# Side-chain swaps in a minibinder against an Algoriphagus DUF4174 protein

The target is a DUF4174 domain-containing protein from Algoriphagus, possibly just one domain of it: MSFLIFNFILLSLLFSNPKTPKDLVWKHRVLIIQSSELDSVWFQDNLKEDLTDRKLLIFHFQQGTLLKTNFEEKIDSGKFLEKLKNSDEMEYRWALIGLDGGVKNLGKSNPLPLEIFRIIDSMPMRSAEIRKSGK

The starting design is an 81-residue minibinder: SSEFSEDISVDRAVEIARERIARSSRSPAAVAKEILERLRDAGVPPQKVTYIGLKIIDEVPGLSPQDRKEIFDAAAESLEK

Backbone model:
């Protein structure tokens, strides 16, 4: 294997397209948060199973910049932040997007995991997931 | 061409279910289960198949409680472990 072929493969990986919320439809639930502060509990190891079980990705933005996420691919931050702008209102702190790609809930104050999990767990789709997993 | 394609919309799938249930002498649950199977065979994502099943329960008129239970069970079976 020549070094030229290896370098071409490596370079092409650097040019992959950033993901948008549309790319996550039917794969993940999405929580988008724009806030100067967010409780560190969201990214603690002891929460990871609860997030994974609900297919939930978290995207924490500050002033338009992605600070932290549990998603491992590049994203188009502008496409995510657009979800916080519903009609003429500009001041939503967070948006929860369902598996169908629709905005399910919006909030004006920093969310905590239990609050978001209760919303997700009330959804009919979540009931079907829980039944299949044997919980 | 094919009525069931990998990228079928939720609304179209529910419309097909409504029409077939209305025209069939078989139970609504039997018709809906067959539709969900065809969606899986067409390559529709498992989560989308389940979602379509739930929408059938919600939007198709005249379903008995037993029909709803059977469709829910079949829809939930579309999910991976």
């Amino acid at each position: 294997m020549s070094f030229l072929i290896f370098n071409f493969i490596l370079l092409s990986l650097l040019f992959s397209n950033p993901k948008t919320p549309k790319d996550l439809v039917w794969k993940h639930r999405v929580l988008i948060i724009q806030s100067s502060e967010l409780d560190s509990v969201w990214f603690q190891d002891n929460l990871k199973e609860d997030l994974t079980d609900r297919k939930l990705l978290i995207f924490h933005f500050q002033q338009g910049t992605l600070l932290k996420t549990n998603f491992e691919e590049k994203i188009d931050s502008g496409k995510f932040l657009e979800k916080l702008k519903n009609s003429d209102e500009m001041e939503y702190r967070w948006a929860l997007i369902g598996l169908d790609g629709g905005v399910k809930n919006l909030g004006k104050s920093n969310p905590l995991p239990l609050e978001i999990f209760r919303i997700i767990d009330s959804m009919p789709m979540r009931s079907a997931e829980i039944r299949k997993s044997g919980k | 061409s094919s009525e069931f394609s990998e990228d079928i919309s939720v609304d179209r799938a529910v419309e097909i279910a409504r029409e077939r249930i209305a025209r069939s002498s078989r139970s609504p649950a039997a018709v809906a289960k067959e539709i969900l199977e065809r969606l899986r065979d067409a390559g529709v994502p498992p989560q989308k198949v389940t979602y379509i099943g739930l929408k059938i329960i919600d939007e198709v008129p005249g379903l008995s409680p037993q029909d709803r239970k059977e469709i829910f069970d079949a829809a939930a079976e579309s999910l991976e472990k």

The site includes the target's loop residues W26 and D100 and a largely helical stretch from P124 to K132. The binder's helix 3 lies against W26, D100, P124 and M125, while helix 4 and the following loop cover the stretch from S127 to K132. All structures and binding effects here come from computation, not from experiment.

## K48Y + L79I

The binder's K48, in helix 3, rests on the target's W26, and its loop residue L79 touches the target's A128, E129 and K132. Swapping both is predicted to weaken binding sharply. The model finds no convincing placement for the binder, and either swap could be responsible.

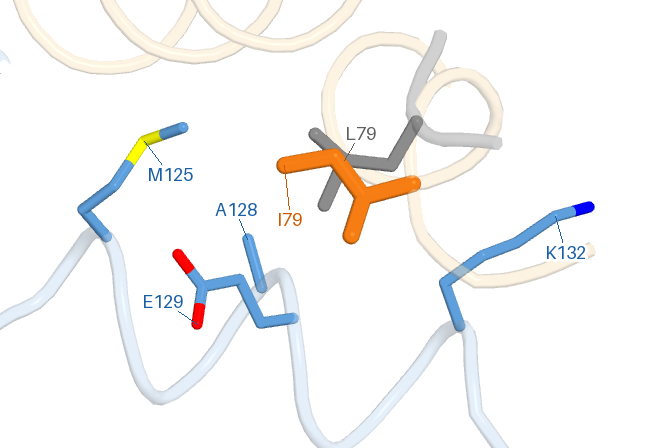
L79I near target M125, A128, E129 and K132, with the variant overlaid on the earlier pose (old side chain gray, new orange, target blue). Throughout, dashed lines are the polar contacts of just the one model drawn; only those that persist from model to model count as bonds in the text.

## D73E

D73, in helix 4, lies against the target's R131 and forms a salt bridge with it. With glutamate, predicted affinity is essentially unchanged. The longer side chain only grazes R131, so this bridge appears dispensable here.

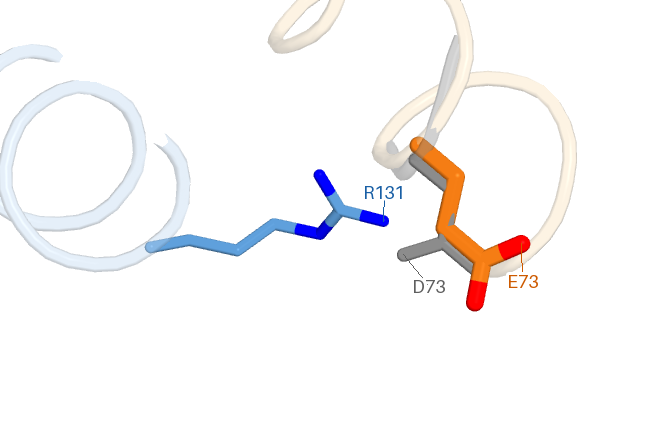
D73E with target R131.

## L79I

Now L79, which touches the target's A128, E129 and K132, changes alone. The swap is predicted to be harmless, though it brings no gain. Isoleucine, similarly sized and nonpolar, keeps the same partners, making K48Y the likelier culprit in the first variant.

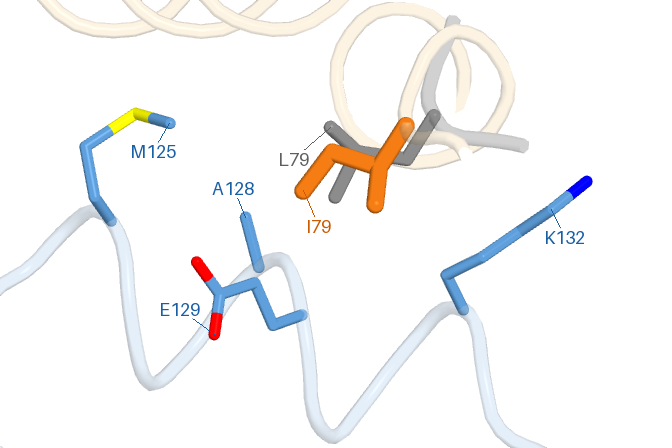
L79I with target M125, A128, E129 and K132.

## Q47Y + K48R

Both of these helix 3 residues touch the target's W26, and Q47 also reaches M125. Predicted affinity is far lower, with no reliable pose. Larger side chains may crowd the tryptophan, but the two effects cannot be separated.

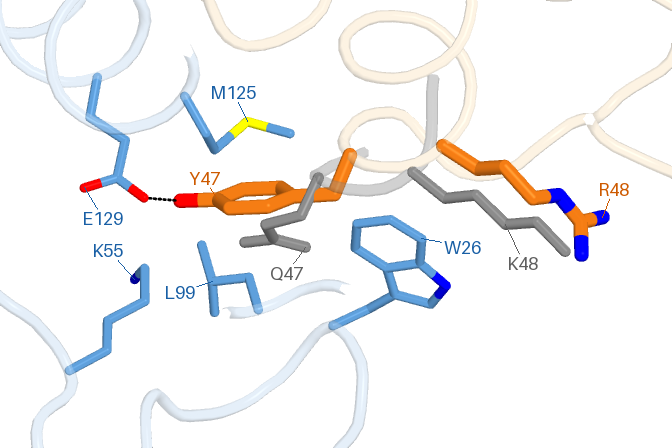
Q47Y + K48R with target W26, K55, L99, M125 and E129.

## D73E + A76K

In helix 4, D73 pairs with the target's R131, and A76 sits against A128 and R131. The combination is predicted to diminish binding. E73 makes no lasting contact, while K76 lies against the target's R131 and K132. Since D73E alone was neutral, suspicion falls on placing a positive charge beside those basic residues.

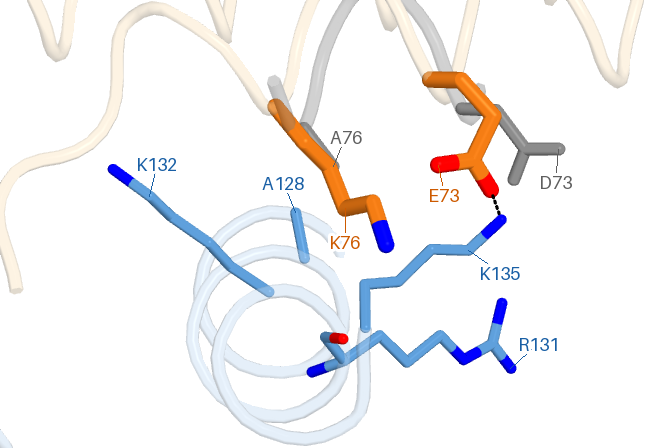
D73E + A76K with target A128, R131, K132 and K135.

## T50A + F72Y

T50, in helix 3, touches the target's M125, while F72, in helix 4, covers S127, A128 and R131. Predicted binding stays about level. Alanine still reaches M125, and tyrosine keeps A128 and R131, suggesting some latitude at both positions.

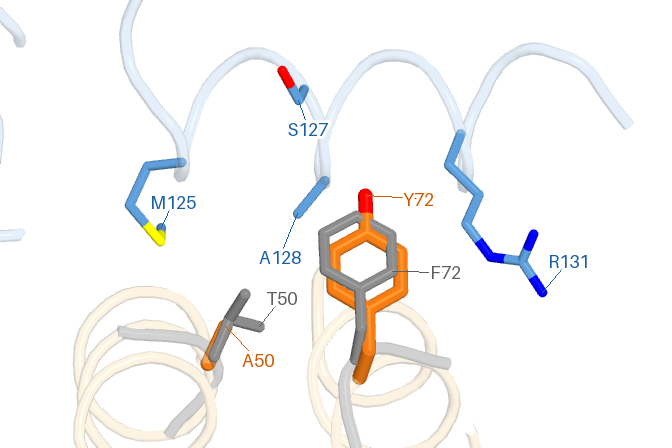
T50A + F72Y with target M125, S127, A128 and R131.

## L54V + D73Q

L54, in helix 3, nestles against the target's P124 and M125, and D73 bridges to R131. This variant scores below the starting design in predicted binding. Valine loses M125 and uncharged glutamine only brushes R131, so reduced packing, lost charge or both may be at fault.

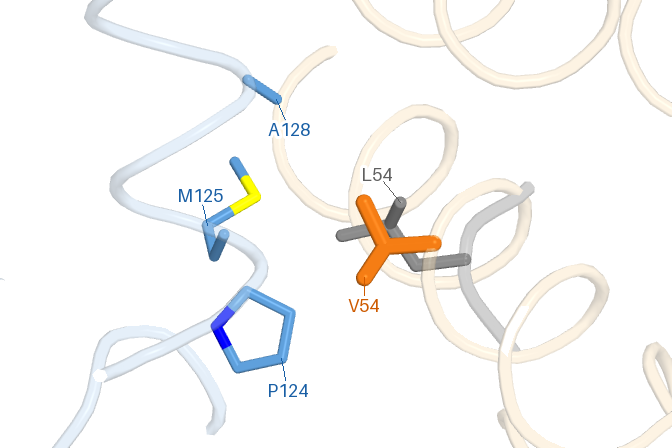
L54V with target P124, M125 and A128.

## P45V + A76V

The binder's loop residue P45 skims the target's W26, and A76 touches A128 and R131. Together the swaps are predicted to strengthen binding, and this becomes the best design so far. V45 still only skims W26, but V76 extends to the target's K132, which also gains a salt bridge from the binder's E77. Fuller packing at 76 is a plausible reason, though neither swap is tested alone.

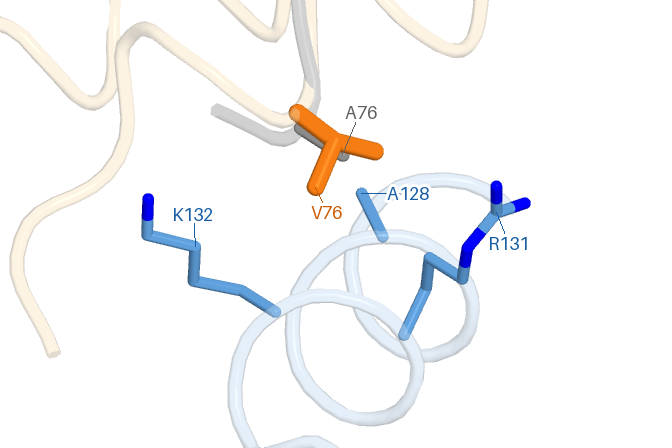
A76V with target A128, R131 and K132.

## L54F + V76E

L54 contacts the target's P124 and M125, and the new V76 contacts A128, R131 and K132. Replacing both is predicted to be very harmful. F54 additionally reaches A128, and E76 bridges to R131, but the binder's D73 and E77 lose their salt bridges. The ring may be too bulky, or the added acid may displace its neighbors.

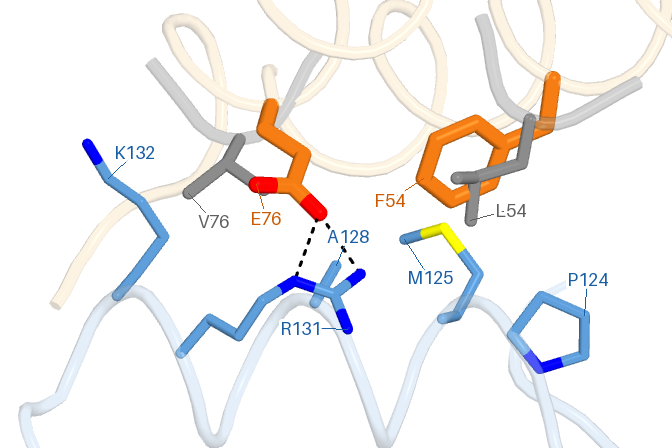
L54F + V76E with target P124, M125, A128, R131 and K132.

## Q47P

In the best design so far, Q47 leans on the target's W26. Proline is predicted to boost binding and is carried forward. It keeps the same partner, so the contacts do not explain the gain. Proline often suits the first turn of a helix and may steady helix 3.

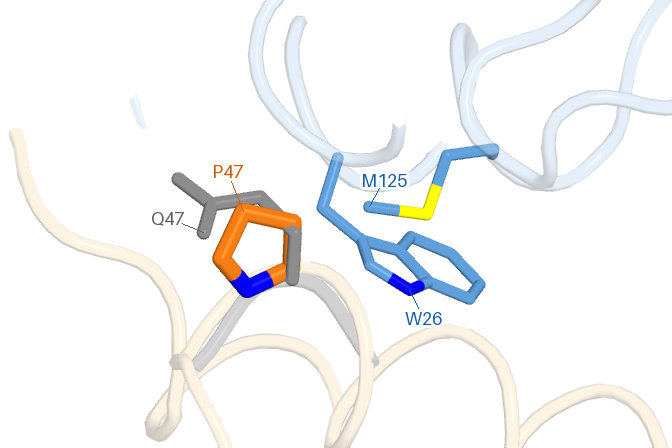
Q47P with target W26 and M125.

## K48R + Y51R

K48 touches the target's W26. Y51, also in helix 3, lies against W26, D100 and M125 and hydrogen-bonds to D100. With two arginines, predicted affinity drops steeply and no dependable pose emerges. Losing tyrosine's ring and hydroxyl could be costly, but K48R also appeared in an earlier variant that lost its pose.

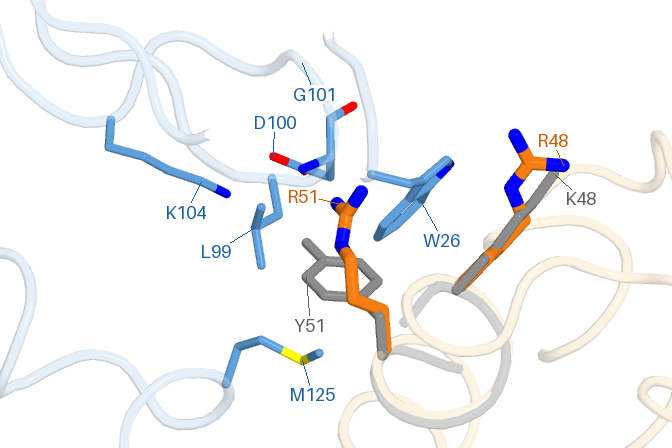
K48R + Y51R, overlaid on the earlier pose, with target W26, L99, D100, G101, K104 and M125.

## F72T + L79N

F72 rests on the target's A128 and R131, and L79 on A128, E129 and K132. These swaps are predicted to weaken binding greatly. T72 hardly reaches R131, N79 has no stable partner, and the binder's E77 loses its bridge to K132. Two small polar side chains probably leave too little nonpolar surface against the target helix.

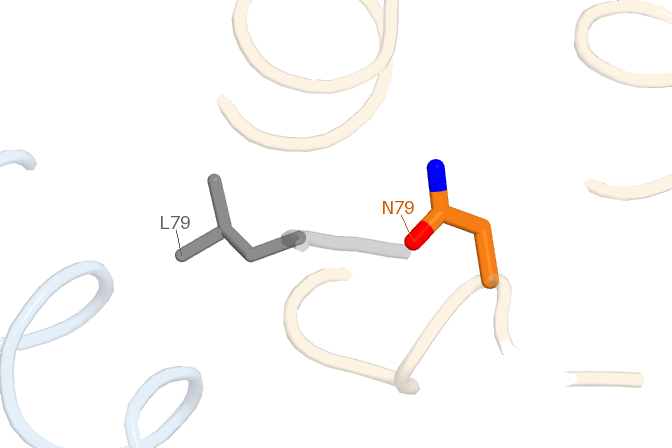
L79N, with the old binder overlaid on the new pose and no target residue near enough to draw.

## P47I + F72E

P47 sits on the target's W26, and F72 on A128 and R131. Predicted affinity is higher, making this the best design so far. I47 touches both W26 and the target's K55, E72 forms a salt bridge with R131, and the binder's L79 now reaches M125. Broader packing and a complementary charge could each contribute.

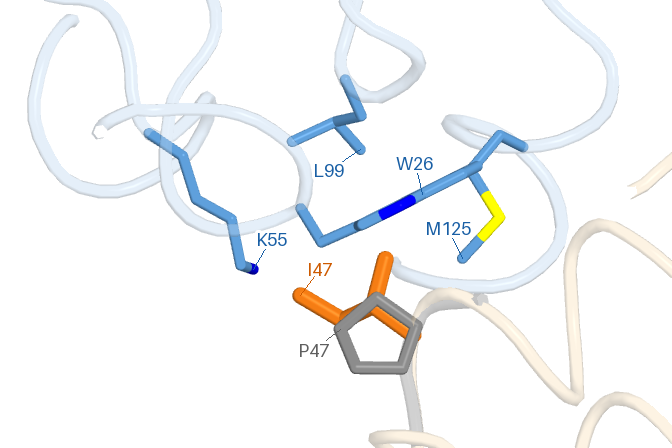
P47I with target W26, K55, L99 and M125.

## D73A + L79F

D73 bridges to the target's R131, while L79 touches M125, A128, E129 and K132. The pair is predicted to diminish binding severely. A73 makes no consistent contact. F79 keeps leucine's partners, yet the binder's V76 loses R131 and E77 loses K132. The missing acid may matter, or the ring may push helix 4 out of position.

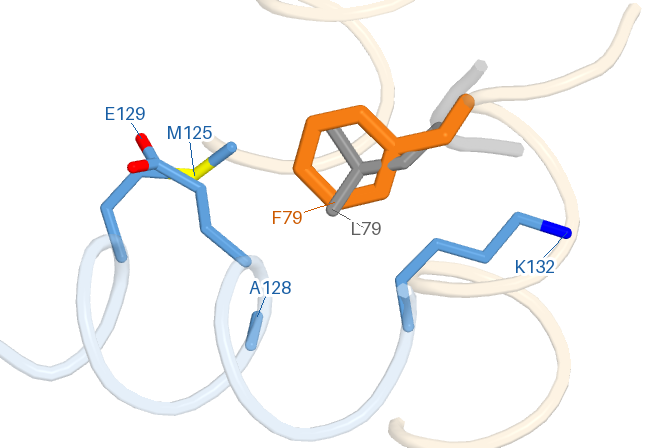
L79F with target M125, A128, E129 and K132.

## I47V + E80I

I47 contacts the target's W26 and K55, and the binder's loop residue E80 just brushes K132. Predicted affinity is lower. The shorter V47 loses K55, I80 finds no regular partner, and the binder's E72 no longer bridges to R131. Either reduced reach or the loss of an acid near K132 could explain this.

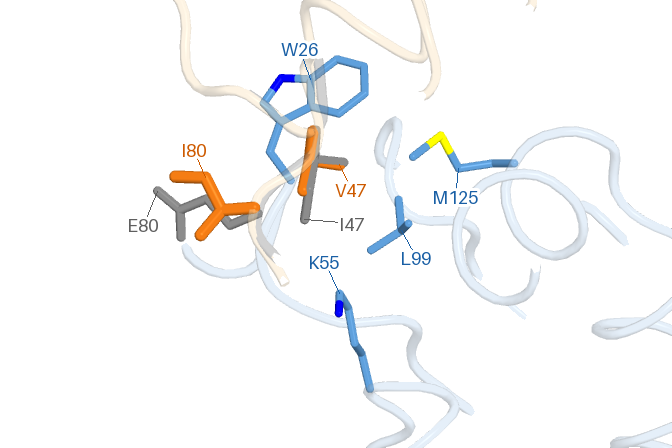
I47V + E80I with target W26, K55, L99 and M125.

## L54V

L54, against the target's P124 and M125, now changes alone. The swap is predicted to be harmful. Valine keeps both partners this time, but the binder's V76 loses R131, E77 loses K132 and L79 loses M125. Leucine's extra length may help seat the whole interface, which would also fit the L54V + D73Q result.

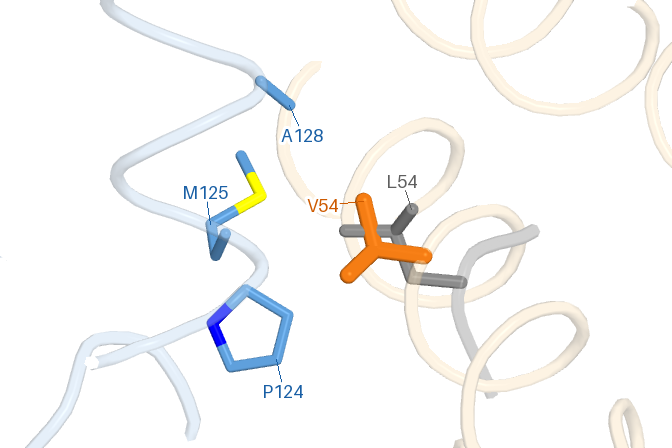
L54V with target P124, M125 and A128.

## The final design

The best design overall carries P45V + Q47I + F72E + A76V. It has a confidently modelled interface and is predicted to bind far more strongly than the start.

Its sequence is: SSEFSEDISVDRAVEIARERIARSSRSPAAVAKEILERLRDAGVVPIKVTYIGLKIIDEVPGLSPQDRKEIEDAAVESLEK

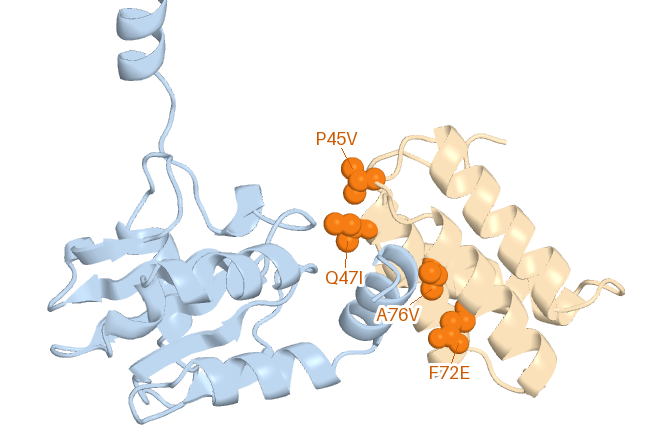
The final complex, with the target pale blue, the binder pale orange and side chains that differ from the start as orange spheres.

## What this target wants

Around the target's W26 and M125, the predictions favor close packing. The binder's V10, V45, I47 and K48 gather on W26, Y51 spans W26 and M125 while hydrogen-bonding to D100, and L54 covers P124 and M125.

Along the target's A128 to K132, they favor modest nonpolar side chains with acids alongside: valine at binder position 76, leucine or isoleucine at 79, E72 and D73 facing R131, and E77 facing K132.

The predictions argue against shortening L54 to valine. More tentatively, because these swaps came in pairs, they disfavor replacing K48 or Y51, enlarging L54, putting either charge at 76, removing the acid at 73, and using asparagine or phenylalanine at 79.